Interviewer: A helical glutamate, ringed by hydrogen bonds from an antibody loop, marks this site on a Cro-like repressor DNA-binding protein.

The target is: MIKAVININNLKKIRIAKGITQLEAAEAIGISYSLLSKMEAGYRGSSDKTKIKVANFYGKSVGEIFFNKEITNSDNKKLTKIGG

The starting antibody Fv, our baseline, numbered sequentially along each chain, is: VH: EVQLLESGGGLVQPGGSLRLSCAASGFTIGDYRMSWVRQAPGKGLEWVSSISGTLGRPYYADSVKGRFTISRDNSKNTLYLQMNSLRAEDTAVYYCARLRDSPSSDYYGIDVWGQGTTVTVSS VL: QAVLTQPASLSASPGASASLTCTLRSGDDDDGDFIYWYQQKPGSPPQYLLRYDDDYFKQQGSGVPSRFSGSKDASANAGILLISGLQSEDEADYYCMILDGAREVFGGGTKLTVL

Structure prediction before any mutation:
Amino acid sequence: MIKAVININNLKKIRIAKGITQLEAAEAIGISYSLLSKMEAGYRGSSDKTKIKVANFYGKSVGEIFFNKEITNSDNKKLTKIGG
Amino acid sequence: EVQLLESGGGLVQPGGSLRLSCAASGFTIGDYRMSWVRQAPGKGLEWVSSISGTLGRPYYADSVKGRFTISRDNSKNTLYLQMNSLRAEDTAVYYCARLRDSPSSDYYGIDVWGQGTTVTVSS
Amino acid sequence: QAVLTQPASLSASPGASASLTCTLRSGDDDDGDFIYWYQQKPGSPPQYLLRYDDDYFKQQGSGVPSRFSGSKDASANAGILLISGLQSEDEADYYCMILDGAREVFGGGTKLTVL
Repeated sequence: MIKAVININNLKKIRIAKGITQLEAAEAIGISYSLLSKMEAGYRGSSDKTKIKVANFYGKSVGEIFFNKEITNSDNKKLTKIGG
Repeated sequence: EVQLLESGGGLVQPGGSLRLSCAASGFTIGDYRMSWVRQAPGKGLEWVSSISGTLGRPYYADSVKGRFTISRDNSKNTLYLQMNSLRAEDTAVYYCARLRDSPSSDYYGIDVWGQGTTVTVSS
Repeated sequence: QAVLTQPASLSASPGASASLTCTLRSGDDDDGDFIYWYQQKPGSPPQYLLRYDDDYFKQQGSGVPSRFSGSKDASANAGILLISGLQSEDEADYYCMILDGAREVFGGGTKLTVL
């Protein structure tokens, strides 16, 4: 029996603040679209190796991306510009 | 409402050139991955080329690389496909397509198709 | 590089169910892929039906009847489009697609005949 795993993280917020699409981010990180989609939705964890790739691409720490750390108001404001 | 309208198809001899256009309305073309997908008479769908959303990176199928160039003009909200060195096997209906992959979207596949424009390469 | 294989044709009776298979070959995919399904009627562009990876990662296209559904057969590495309660209007060509890196990879299509 496979138990669903919900991984609460800031990955989607950080990507939206950068203003790029999921496909563009997945390509730049070097992971599949399906993996990034599941990670952002909180349905999938990732290896330490993958977390490092993601952190390097965004220029942020693993803790900031993958563990509930405080996000500044500037990051939240960028989210409203990218709706679509 | 979201619409895509292709134009520029026609009859051309082998070795010739055509430029296809796709006018988009109801959304900002530069926010989405845009694709050209073709269908030869009586055949299936074949991906030709795409340009990524905000970064604007082009991608090509091996069969057209070096001959076709995808581009867009965000000020005109229009996608293009420059087709050079055309061959008989390029004969197809060419569809403009939007992949639902904007920064804030819910990550669907190709959700909008144009009506297509016909390219015939014949001597 | 991934290849999607679909049977060329399938026939089924009105009111019955049809299972349209899409077999993935030679992907580098340890995570599974979203399998996208499209319907195309003669003289018309394709239309999006749904995508499917699992029960938590699926999405129905706008206005697409619930009698269209997706599933997977992991042992065959295949996606399945299930159409229940077949109607004459379901007679069409059906394509599966995956995103393989930057590539949009289509299957060869299945012509569904309802008779």

Designer: Every structure and outcome here is computed, with no experiment behind it.

Interviewer: With arginine in place of heavy-chain Tyr107 and asparagine in place of light-chain Asp33, is binding weaker or stronger?

Designer: Roughly equal, by prediction. Neither residue at 107 steadily contacts the target, and position 33 still only grazes target Ser34.

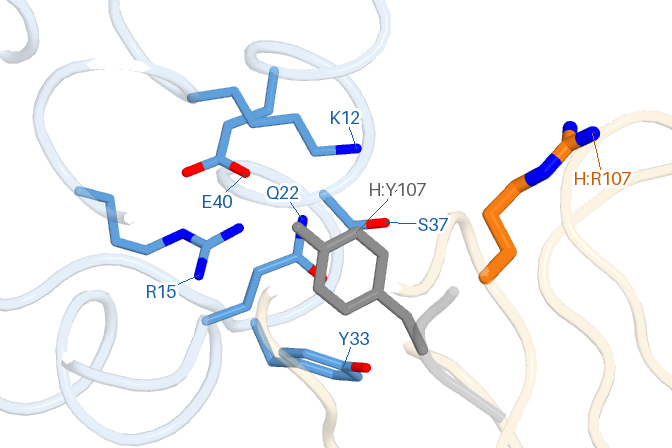
Heavy-chain arginine 107 (new, orange) replaces tyrosine (old, gray), with target Gln22 and Tyr33 (blue). Dashes in these pictures mark polar contacts in a single prediction; some don't hold up in repeat predictions, and the text doesn't count them.

Interviewer: Is binding preserved with glutamine in place of both heavy-chain Ser102 and light-chain Asp31, and serine in place of light-chain Phe34?

Designer: No, predicted binding falls. Position 31 loses its salt bridge to target Arg44, and serine trades ring packing on target Tyr33 and Ser34 for hydrogen bonds to the latter. Either could matter.

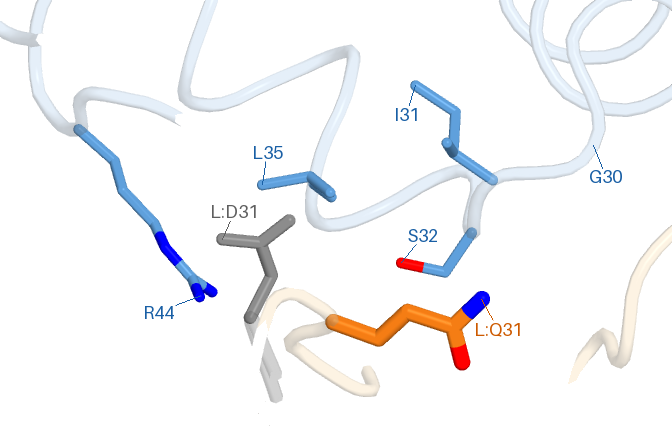
Light-chain glutamine 31, with target Ser32 and Arg44.

Interviewer: Characterise isoleucine in place of heavy-chain Pro103 with tyrosine in place of light-chain Phe34.

Designer: Essentially unchanged predicted binding. Isoleucine keeps the backbone hydrogen bond to target Arg15 and reaches Ile16. Tyrosine retains the ring packing, adding a hydrogen bond to target Ser37.

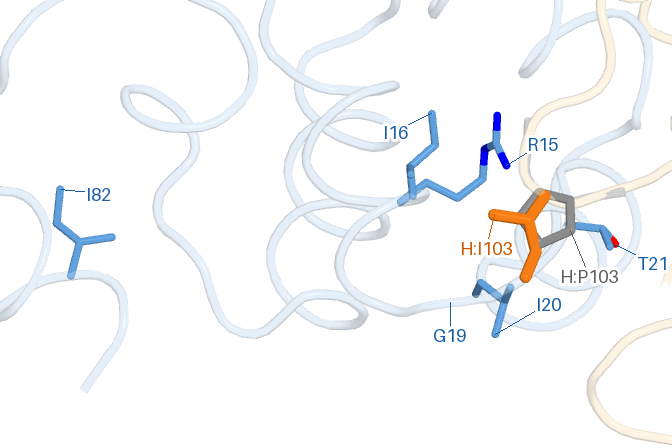
Heavy-chain isoleucine 103, with target Arg15 and Ile16.

Interviewer: Suppose we have arginine in place of heavy-chain Gly53 and glutamate in place of light-chain Phe57?

Designer: Binding is expected to weaken, and no reliable pose emerges. Glutamate removes a ring lying against target Lys38, Ala41 and Tyr43, while arginine may crowd the loop holding target Glu24.

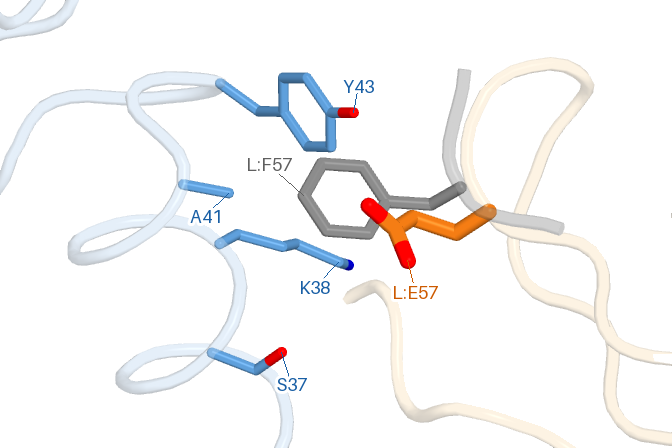
Light-chain glutamate 57, with target Lys38 and Tyr43.

Interviewer: Weaker or stronger with arginine in place of light-chain Phe34 and tryptophan in place of light-chain Phe57?

Designer: Weaker, the prediction says. Tryptophan keeps the old contacts, so I suspect arginine, which holds target Tyr33 but stops packing against Ser34.

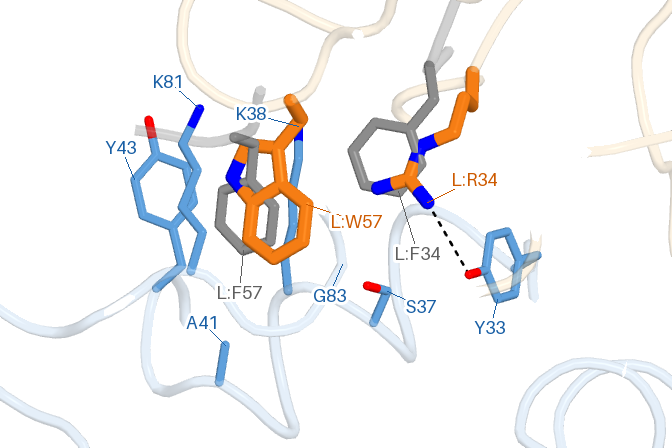
Light-chain tryptophan 57 and arginine 34, with target Tyr33 and Tyr43.

Interviewer: Does binding survive glutamine in place of heavy-chain Gly53 and asparagine in place of heavy-chain Arg57?

Designer: Yes, essentially preserved in the model. Glutamine swaps a backbone bond to target Glu24 for packing against Thr21. Arg57's salt bridge to target Glu27 disappears, so it seems dispensable.

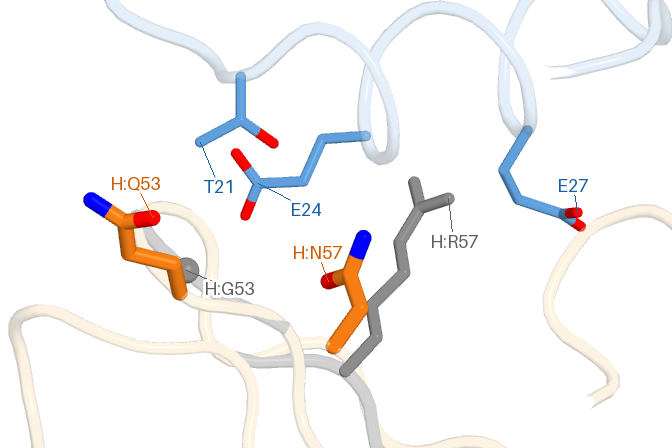
Heavy-chain glutamine 53 and asparagine 57, with target Glu24 and Glu27.

Interviewer: What is the outcome of arginine in place of heavy-chain Tyr59 and methionine in place of heavy-chain Pro103?

Designer: Similar computed binding. A salt bridge replaces tyrosine's hydrogen bond and packing at target Glu27, and methionine keeps the backbone bond to target Arg15.

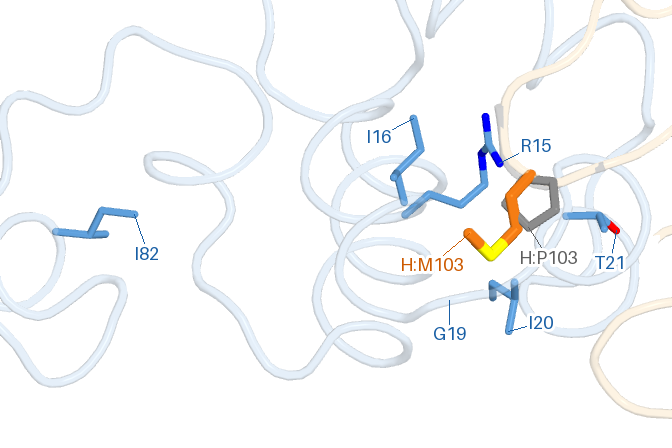
Heavy-chain methionine 103, with target Arg15 and Ile20.

Interviewer: What happens with glutamate in place of heavy-chain Gly53, lysine in place of heavy-chain Leu55 and tyrosine in place of light-chain framework Arg51?

Designer: Predicted binding weakens sharply, with no trustworthy pose. Glutamate may repel target Glu24, and lysine may poorly replace leucine against hydrophobic target Ile20.

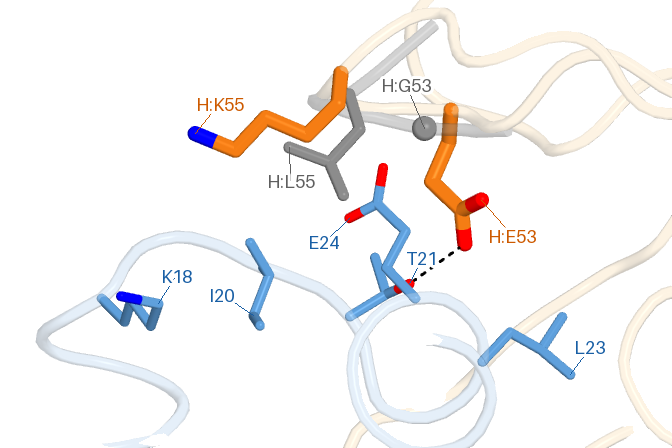
Heavy-chain lysine 55 and glutamate 53, with target Ile20 and Glu24.

Interviewer: Stronger or weaker with leucine in place of heavy-chain Ser52, lysine in place of heavy-chain Thr54 and serine in place of light-chain Gly32?

Designer: Weaker, by prediction. The pose is uncertain, but both heavy-chain mutations remove hydroxyls suited to hydrogen bonding with target Glu24, a plausible cost.

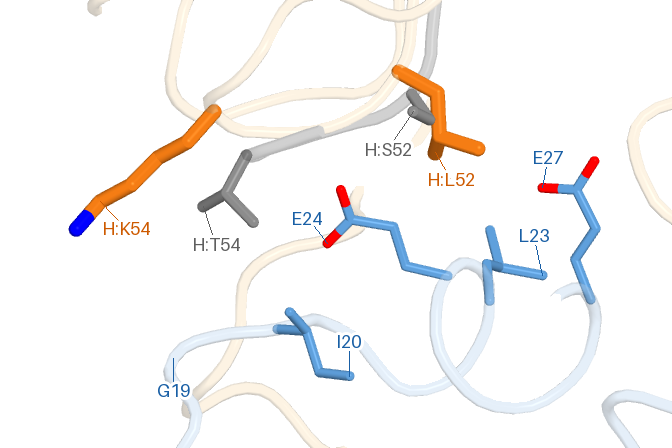
Heavy-chain lysine 54 and leucine 52, with target Gly19 and Glu24.

Interviewer: Is binding preserved with arginine in place of heavy-chain Gly56 and tyrosine in place of heavy-chain Asp101?

Designer: No, modelled binding drops. Aspartate's hydrogen bonds to target Thr21 and the Gln22 and Leu23 backbone vanish, and the pose shifts. Its carboxylate probably caps that helix's start. Arginine finds no steady partner.

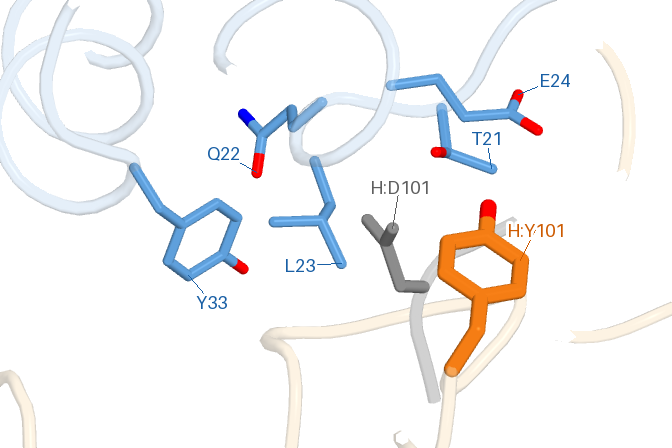
Heavy-chain tyrosine 101, with target Thr21, Gln22 and Leu23.

Interviewer: Characterise isoleucine in place of heavy-chain Arg33 with arginine in place of heavy-chain Tyr107.

Designer: Severely impaired predicted binding, without a dependable pose. Arginine 107 is tolerated in an earlier mutant, which casts suspicion on isoleucine, though Arg33's faint contact with target Leu23 doesn't explain it.

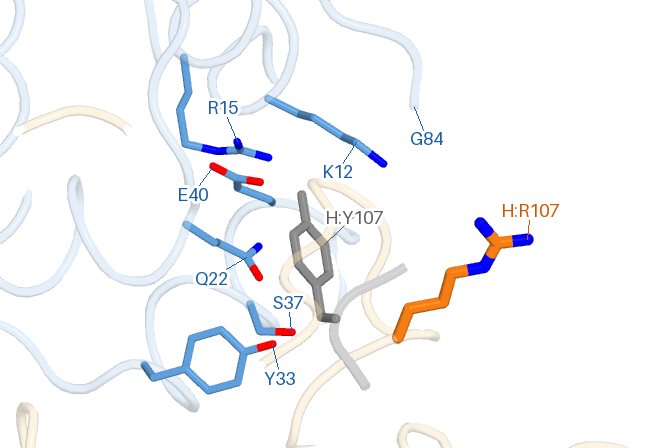
Heavy-chain arginine 107, with target Gln22 and Tyr33.

Interviewer: Suppose we have isoleucine in place of heavy-chain Asp101 and leucine in place of light-chain Asp33?

Designer: Binding is predicted to weaken. Position 101 again loses its hydrogen bonds and the pose moves, the likelier cause, since leucine still just brushes target Ser34.

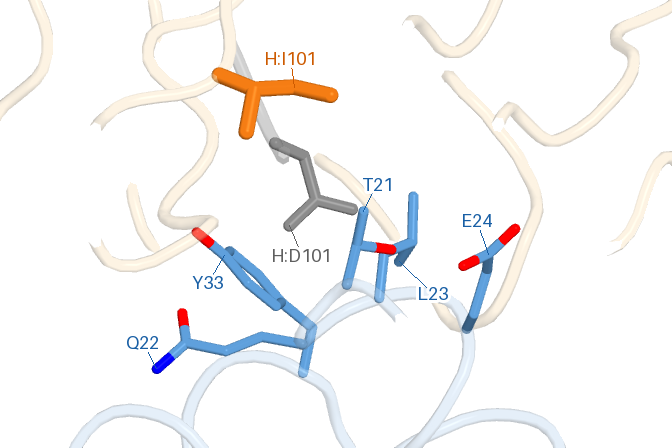
Heavy-chain isoleucine 101, with target Thr21 and Leu23.

Interviewer: Weaker or stronger with lysine in place of heavy-chain Arg57 and proline in place of heavy-chain Asp106?

Designer: Stronger, by prediction, so this becomes the baseline. The salt bridge to target Glu27 goes and proline only skims target Gln22 and Tyr33, so contacts explain little. Proline may stiffen CDR-H3.

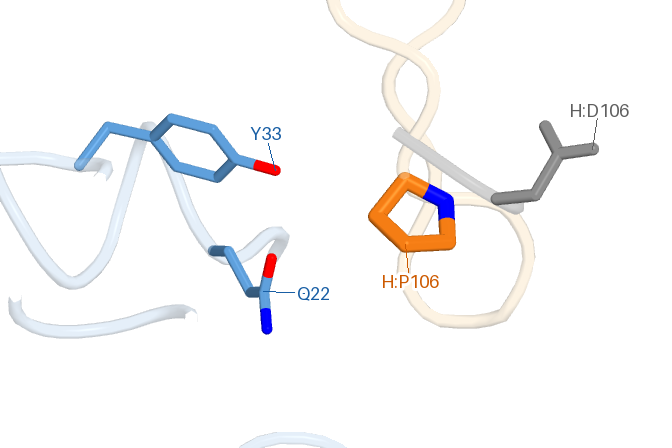
Heavy-chain proline 106, with target Gln22 and Tyr33.

Interviewer: Is binding preserved with alanine in place of heavy-chain Gly53 and threonine in place of heavy-chain Ser102?

Designer: Preserved and improved in the model, and both carry forward. Alanine restores a backbone bond to target Glu24 that the baseline lacks, while threonine, like serine, grazes target Thr21. Either might steady its loop.

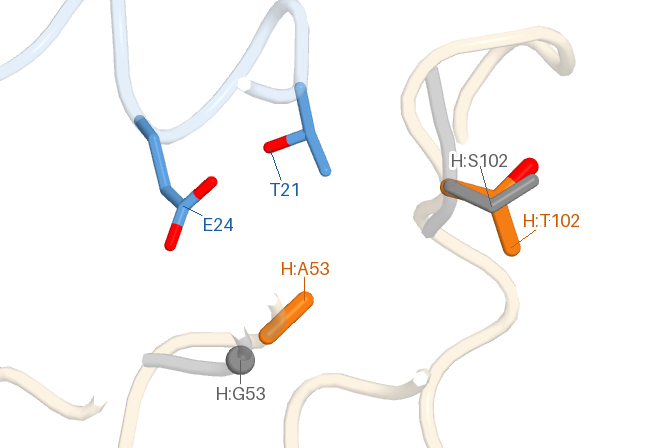
Heavy-chain alanine 53 and threonine 102, with target Thr21 and Glu24.

Interviewer: Characterise glutamate in place of heavy-chain Asp101, isoleucine in place of heavy-chain Pro103 and leucine in place of light-chain Asp53.

Designer: About the same predicted binding. Glutamate adds bonds to the target's Gln22 and Leu23 backbone, isoleucine reaches target Ile16, and leucine forfeits a salt bridge to target Lys38. These may cancel.

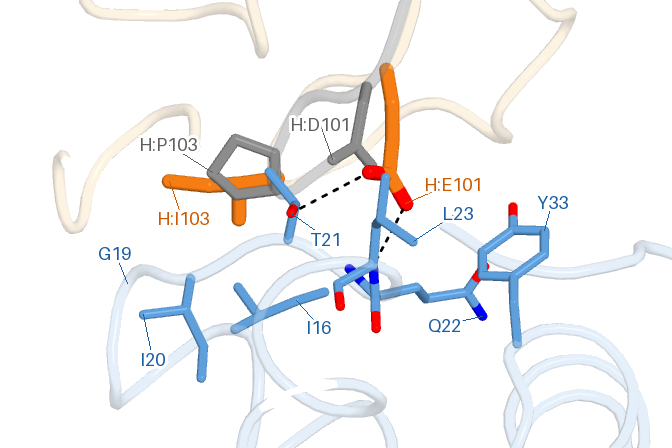
Heavy-chain isoleucine 103 and glutamate 101, with target Ile16 and Thr21.

Interviewer: What happens with histidine in place of heavy-chain Arg33 and isoleucine in place of heavy-chain Pro103?

Designer: Little change is expected. Histidine rests against target Leu23 as arginine now does, and isoleucine exchanges target Thr21 for Ile16.

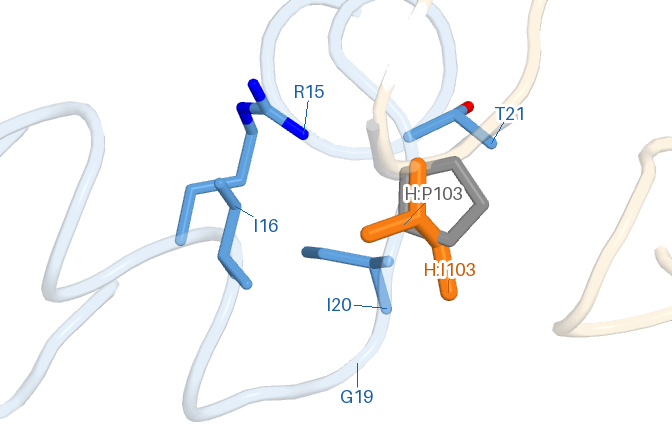
Heavy-chain isoleucine 103, with target Ile16 and Ile20.

Interviewer: Weaker or stronger with, all in the heavy chain, glutamate in place of Asp101, methionine in place of Pro103 and phenylalanine in place of Tyr107?

Designer: Stronger, as computed, giving a new baseline. Glutamate keeps the bond to target Thr21, and methionine covers target Gly19 and Ile20. Position 107, by now against target Tyr33, also reaches Leu23, which may suit a less polar ring. No mutation earns sole credit.

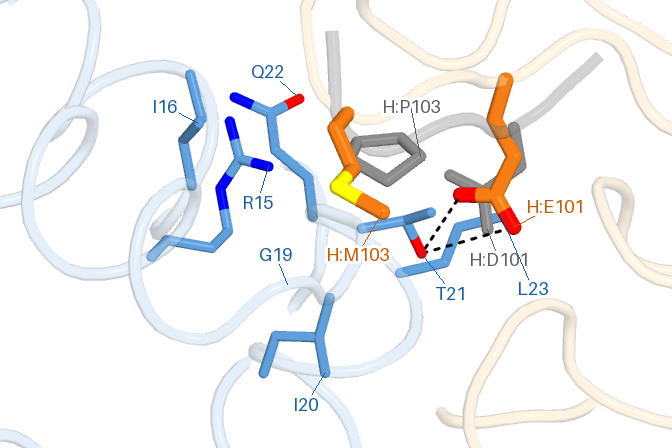
Heavy-chain methionine 103 and glutamate 101, with target Ile20 and Thr21.

Interviewer: Does binding hold with isoleucine in place of heavy-chain Met103 and methionine in place of light-chain Ala102?

Designer: Yes, essentially preserved in prediction, so the baseline stays. Isoleucine adds target Ile16 and methionine meets target Leu23 and Glu27, but heavy-chain Phe107 leaves Leu23, perhaps offsetting that.

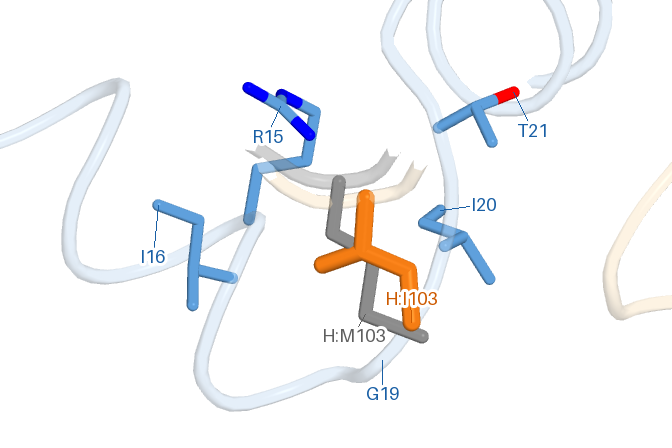
Heavy-chain isoleucine 103, with target Ile16 and Ile20.

Interviewer: Which design comes out best?

Designer: The one with heavy-chain Ala53, Lys57, Glu101, Thr102, Met103, Pro106 and Phe107. It is predicted to be far better than the start, with moderate confidence in its interface: VH: EVQLLESGGGLVQPGGSLRLSCAASGFTIGDYRMSWVRQAPGKGLEWVSSISATLGKPYYADSVKGRFTISRDNSKNTLYLQMNSLRAEDTAVYYCARLRETMSSPFYGIDVWGQGTTVTVSS VL: QAVLTQPASLSASPGASASLTCTLRSGDDDDGDFIYWYQQKPGSPPQYLLRYDDDYFKQQGSGVPSRFSGSKDASANAGILLISGLQSEDEADYYCMILDGAREVFGGGTKLTVL

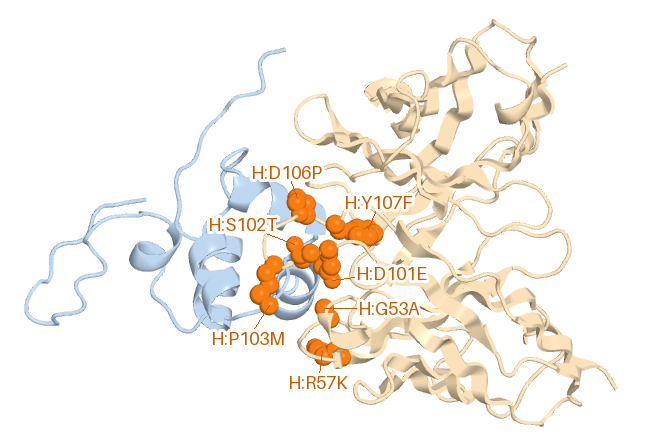
The final complex, target pale blue and binder pale orange, with changed side chains as orange spheres.

Interviewer: What does this target want?

Designer: In the heavy chain, the predictions favor small hydroxyl residues at 52 and 54, alanine at 53 and leucine at 55, all surrounding target Glu24. They favor an acid at 101 for target Thr21, a nonpolar residue at 103 over target Ile20, and a ring at 107 against target Leu23 and Tyr33. In the light chain, they favor aromatics at 34 and 57, against target Tyr33 and Tyr43 respectively.

They disfavor stripping those hydroxyls, that acid or the light-chain rings, placing charges at heavy-chain 53 to 55, and isoleucine at heavy-chain 33. Since every mutant combines mutations, each preference remains an inference.